Notes on a minibinder against MxaH

The most distinctive feature of this site on MxaH, a protein from Hyphomicrobium, is a tryptophan in a loop, a broad aromatic surface beside a helix rich in arginine. A 68-residue minibinder is set against it and changed step by step. All structures and binding effects here are calculated; nothing has been measured.

Target sequence: METGGNVLNDRLSFAVAARMSRRLSLLALSLIMGAAVSACSDEASDARNKAQTTTEAPAPHQVKWLDLGHQITPAQWLVSRREASLRPVDDADVQRVAARLDAAHGVYRESERMIANRSAQLSDMLAPLGIEESAISLLDDLTGIANDAGMTEGFGAVTQHYFNLRSAKLTREDALADLKARYSGKRS
Starting binder sequence: MRIVYFNGIDDIYERIEILFDTMAANGATPPLDFDDDDVDDDSVVPVYDEDTGILFVFTSEGVEIYEN

Backbone model:
Amino acid sequence: METGGNVLNDRLSFAVAARMSRRLSLLALSLIMGAAVSACSDEASDARNKAQTTTEAPAPHQVKWLDLGHQITPAQWLVSRREASLRPVDDADVQRVAARLDAAHGVYRESERMIANRSAQLSDMLAPLGIEESAISLLDDLTGIANDAGMTEGFGAVTQHYFNLRSAKLTREDALADLKARYSGKRS
Amino acid sequence: MRIVYFNGIDDIYERIEILFDTMAANGATPPLDFDDDDVDDDSVVPVYDEDTGILFVFTSEGVEIYEN
Repeated sequence: METGGNVLNDRLSFAVAARMSRRLSLLALSLIMGAAVSACSDEASDARNKAQTTTEAPAPHQVKWLDLGHQITPAQWLVSRREASLRPVDDADVQRVAARLDAAHGVYRESERMIANRSAQLSDMLAPLGIEESAISLLDDLTGIANDAGMTEGFGAVTQHYFNLRSAKLTREDALADLKARYSGKRS
Repeated sequence: MRIVYFNGIDDIYERIEILFDTMAANGATPPLDFDDDDVDDDSVVPVYDEDTGILFVFTSEGVEIYEN
């Protein structure tokens, strides 16, 4: 029984990897190919076809990950996600957030929908740490990092770095300063 | 095992979106710690969702889905 390094990583220097080691050990022992031979040819076109017209938009707080089938703009979702009902696209706050998403997409590689999803994810992951920062506030702060640094970078990487810094007990201001310093050197 | 193919989608960030949409469609949660900037055309990246027990593998051809 060789369970060494994978099981013992629970509290070692690779804490992120420890989260996966319990299940990876089982998967490594299960080298039996799954149903790869039997009818595993789901196509991306089928997924797109399922994103068609819906008869009823879900309540915005029920949406944990915004996909194309929801028929909700990223800006509508970010403004409305903690409210009982969806604000219309002509709402002043929705228009403001739409402009902020457009600005973020101008400096980051991801789509506005992905940027909105990652901002909401970051906000939700910070809450158990006792950090109450809205997805919109995080979007603004992290867009500001990219503009000041003048970089083209992945928004996902920047959100991950911010989460790690806040998890390490840096304040918002110190975390943002560290990100600015980190990404300033990438201009060359 | 199931596969969601990229089928002519070549942009790496669009492919990552397909991964995350695939995860969400299967009740999984896309990870914050996915390293978007280190992924390229040749990458093979396993993403395990502890809550559902589903393994998603990002590959050059598509997203492989392994359920128990």

The tryptophan is W65 of the target. Near it, the target's helix offers R113, M114, N117 and R118, and a loop offers S111 and the acidic E110. Further along lie M125, A157, Q160 and F163. The starting binder meets W65 with F20, D21 and A24 of its first helix and with P30 of the loop that follows. Its E17 pairs with R113 and hydrogen-bonds to S111, while Y13 rests on R109. In the loop, L32 sits against M125, Q160 and F163, and D33 lies over Q160. The binder's D36 and D37 come close to the target's E110 and E153, acid facing acid. Each mutant below is compared with the parent sequence, the best binder so far.

E to V at position 50, binder against the target: essentially no predicted change from the parent sequence. E50 is in a loop and has no steady contact with the target. V50 makes only slight contact with the target's L31 and G34, probably too little to matter, although the modelled pose shifts. The parent sequence stays as it is.

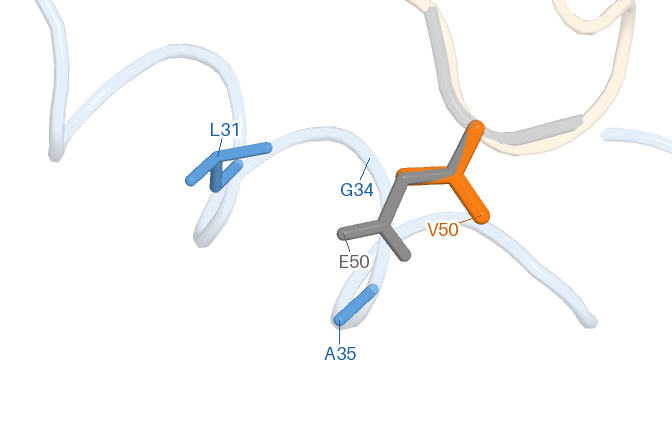
E to V at position 50 of the binder, with the old side chain gray, the new one orange and the target's L31, G34 and A35 blue. Here and below, any dashes link polar atoms that lie close in one sampled model; the text follows the consensus of the predictions, so the two can differ.

Introducing E to D at position 17 into the binder leaves its predicted affinity for the target about the same. This helix residue keeps its hydrogen bond to S111 and its contact with M114, but the salt bridge with R113 is gone. Aspartate has the same charge on a shorter side chain, and the surviving contacts may be enough to hold the result level. The change is not kept.

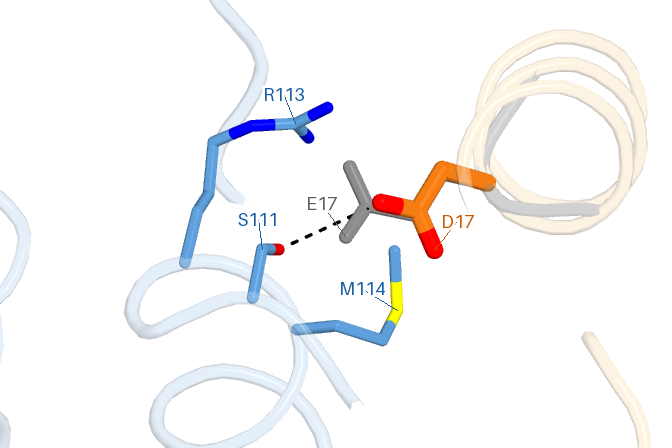
E to D at position 17 of the binder, near S111, R113 and M114 of the target.

Following M to F at position 1 together with D to V at position 21, the binder–target complex shows impaired predicted binding. Residue 1 has no steady target contact before or after. On the helix, D21 gives up a hydrogen bond to W65 and a salt bridge with R113, and V21 rests on D67 instead. An uncharged side chain cannot pair with arginine, a plausible cause, but the two changes are not separated here. New loop contacts, including one from F34's backbone to R118, do not make up the difference. The parent sequence stands.

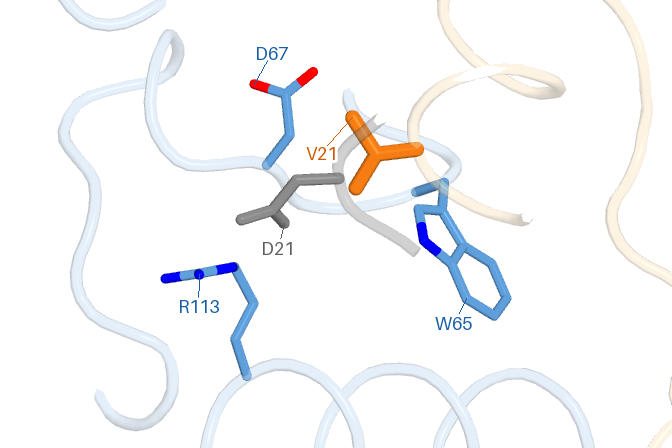
D to V at position 21 of the binder, with the target's W65, D67 and R113.

D to Q at position 33, compared with the parent sequence, is predicted to enhance affinity for the target. D33, in the loop after the helix, lies against Q160 and bonds to it through its backbone. Q33 loses that backbone bond but touches both A157 and Q160. A longer, neutral amide probably suits this uncharged patch better than a carboxylate. Q33 is carried forward into the parent sequence.

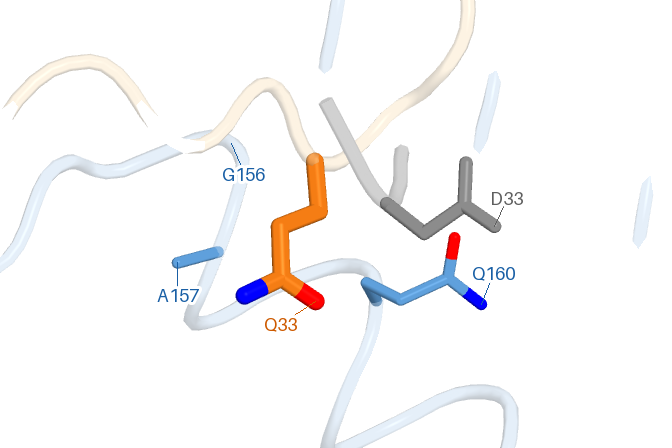
D to Q at position 33 of the binder, beside G156, A157 and Q160 of the target.

F to V at position 20, binder against the target: about level with the parent sequence by prediction. F20 sits on the helix against W65 and R118. V20 still reaches both and also touches M114. Valine is smaller and not aromatic, but it is still greasy, which may be why little is lost. The parent sequence keeps F20.

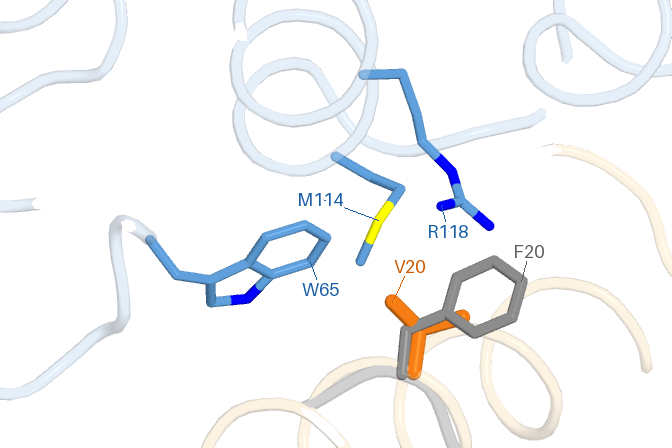
F to V at position 20 of the binder, with W65, M114 and R118 of the target.

Introducing P to L at position 30 into the binder decreases its predicted affinity for the target. The listed contacts hardly show why: the loop residue still lies on W65 and still makes its backbone hydrogen bond to Q121, and F20 even gains M114. Leucine is more flexible than proline, so a less rigid loop is one possible cost. P30 is retained.

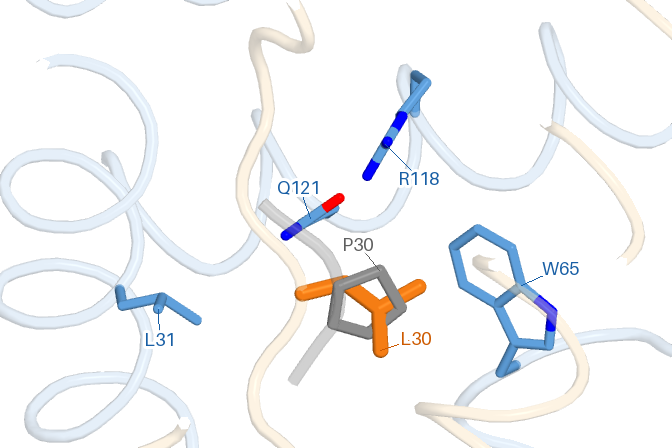
P to L at position 30 of the binder, near L31, W65, R118 and Q121 of the target.

Following F to Y at position 34, the binder–target complex shows predicted binding much as before. This loop residue has no steady contact with the target as phenylalanine or as tyrosine, so an added hydroxyl has nothing there to help or hurt. The modelled pose differs, without a clear gain. F34 remains.

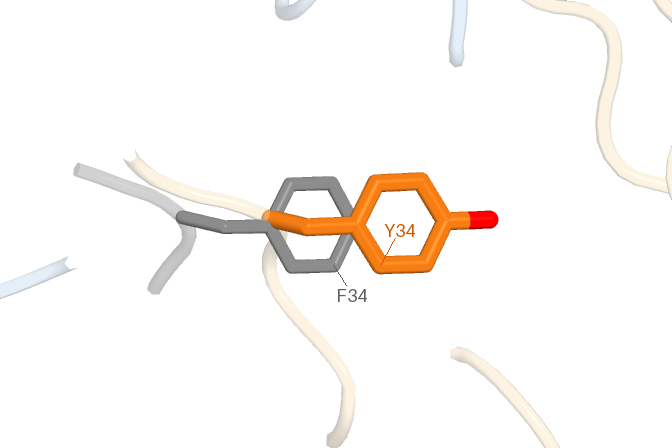
F to Y at position 34 of the binder, where no target residue is close enough to be drawn.

M to Y at position 1 with D to E at position 21, compared with the parent sequence, is predicted to reduce affinity for the target by a large margin. Residue 1 again stays clear of the target. E21 keeps the salt bridge with R113 but loses the hydrogen bond to W65 and comes up against D67. Two acids side by side repel, which may contribute, though the change at position 1 cannot be ruled out. Both changes are dropped.

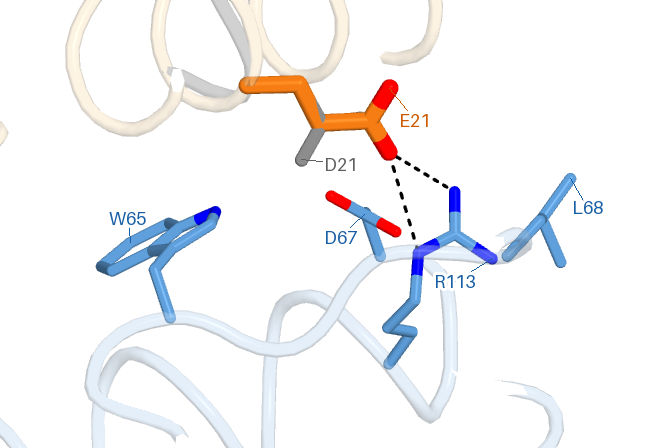
D to E at position 21 of the binder, with W65, D67, L68 and R113 of the target.

M to F at position 1 and A to Y at position 24, binder against the target: a predicted regression from the parent sequence. Position 24 lies on the helix over W65, and both alanine and tyrosine touch that residue. The contacts therefore give no reason for the loss. Tyrosine's bulk may be hard to fit, but the pair was changed together. A24 and M1 stay.

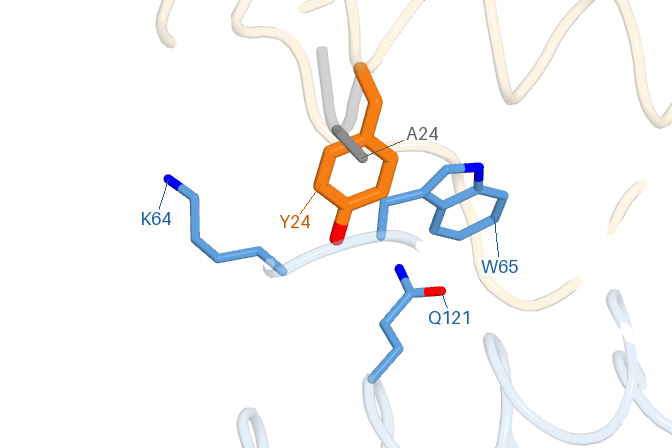
A to Y at position 24 of the binder, near K64, W65 and Q121 of the target.

Introducing I to K at position 16 and Y to F at position 48 into the binder increases its predicted affinity for the target. Neither the helix residue nor the strand residue has a steady target contact, before or after, so the contacts do not explain the gain. Any benefit is presumably indirect, perhaps through the binder's own fold, and cannot be assigned to either change. K16 and F48 both join the parent sequence.

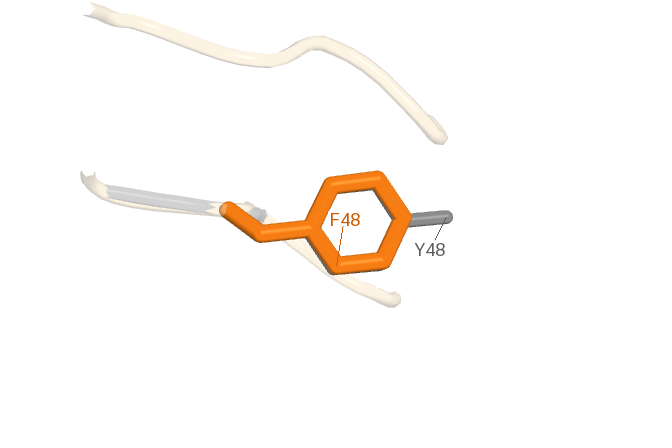
Y to F at position 48 of the binder, with no target residue close enough to be drawn.

Following A to I at position 24, the binder–target complex shows improved predicted binding. The residue touches W65 as alanine and still does as isoleucine. The larger greasy side chain can probably cover more of the tryptophan. I24 is carried forward.

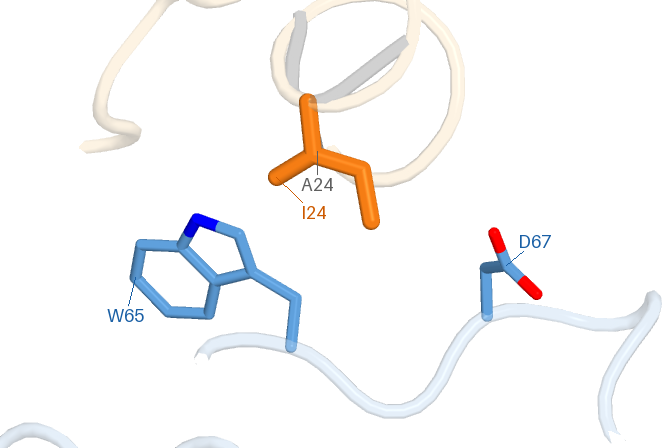
A to I at position 24 of the binder, against W65 and D67 of the target.

D to Q at position 51, compared with the parent sequence, is predicted to preserve affinity for the target, more or less. The loop residue has no steady target contact in either form, so losing its charge probably matters little. The pose shifts, and D51 is kept.

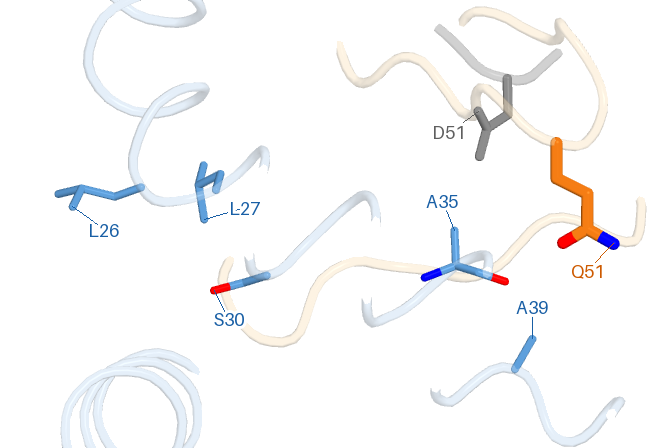
D to Q at position 51 of the binder, with L26, L27, S30, A35 and A39 of the target.

P to A at position 31 and P to D at position 46, binder against the target: roughly no predicted change from the parent sequence. In the loop, residue 31 holds R118 through a backbone hydrogen bond, which alanine preserves. Residue 46, on a strand, has no steady target contact either way. The retained bond fits the level result. Neither change is adopted.

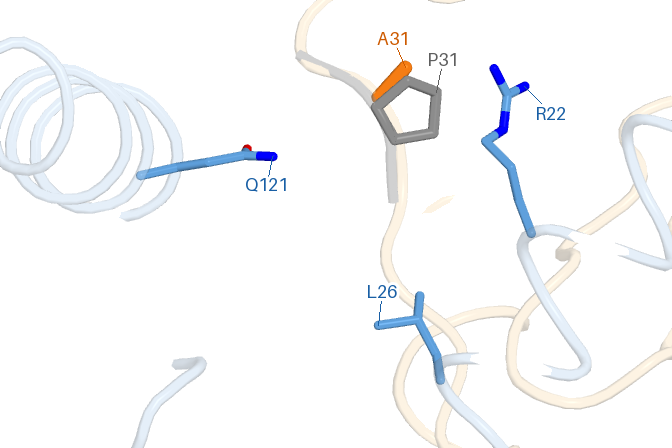
P to A at position 31 of the binder, near R22, L26 and Q121 of the target.

Introducing I to Y at position 24 into the binder sharply decreases its predicted affinity for the target. Yet Y24 appears to gain: besides W65 it touches M114, N117 and R118, and it hydrogen-bonds to R118 and Q121. The contacts do not account for the loss. The pose is different, and a bulky, polar-tipped ring may cost more in fit than its new bonds return. I24 stays.

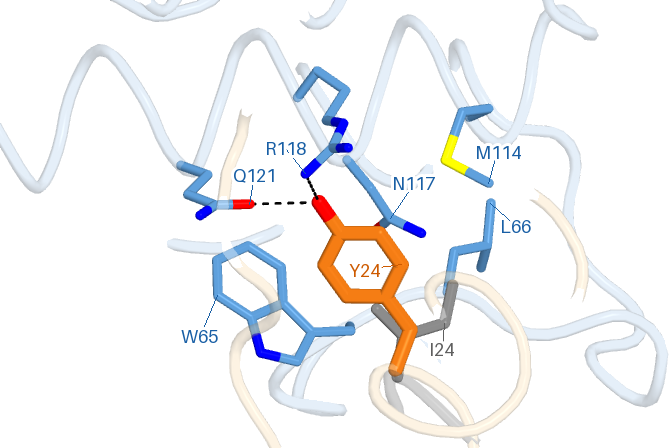
I to Y at position 24 of the binder, with W65, L66, M114, N117, R118 and Q121 of the target.

Following E to L at position 17, the binder–target complex shows badly impaired predicted binding. L17 still touches R113 and M114, but E17's hydrogen bond to S111 and salt bridge with R113 both vanish. A greasy side chain cannot answer arginine's charge, the likely reason. E17 is retained.

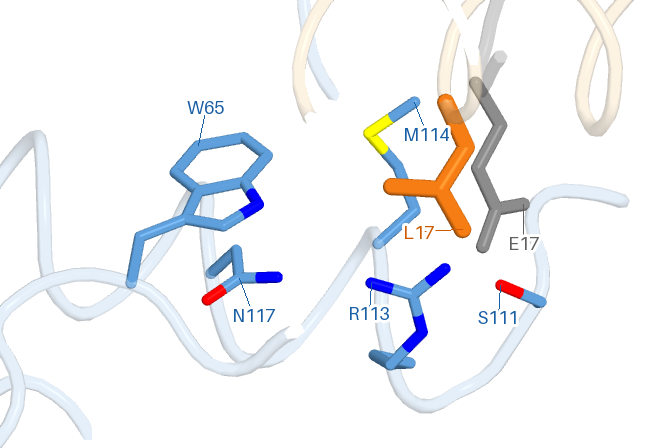
E to L at position 17 of the binder, near W65, S111, R113, M114 and N117 of the target.

The best binder overall is therefore the parent sequence that carries K16, I24, Q33 and F48. It is predicted to bind far better than the starting one, with a confidently modelled interface.

Final binder sequence: MRIVYFNGIDDIYERKEILFDTMIANGATPPLQFDDDDVDDDSVVPVFDEDTGILFVFTSEGVEIYEN

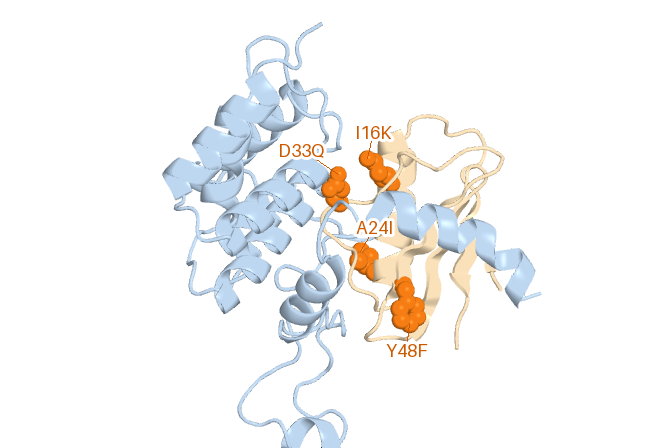
The whole final complex, with the target pale blue, the binder pale orange and the side chains that differ from the start shown as orange spheres.

What this target wants, as far as the predictions favor anything, is a greasy helix face on W65 with acids beside it for R113. Position 24 favors a mid-sized greasy side chain: isoleucine improves on alanine, while tyrosine fares badly, alone or alongside a change at position 1. Position 20 accepts phenylalanine or valine. Position 17 wants an acid: aspartate holds level where leucine fails, which points to the hydrogen bond to S111 and the negative charge near R113. Position 21 seems best left as aspartate, though both of its replacements came with a change at position 1. In the loop, proline is favored over leucine at position 30, and position 31 tolerates alanine because its backbone makes the bond to R118. Position 33 favors a neutral glutamine over an acid beside A157 and Q160. Things to avoid are a greasy residue facing R113, a tyrosine over W65, and trust in contact lists alone, since added contacts at position 24 came with a much weaker prediction.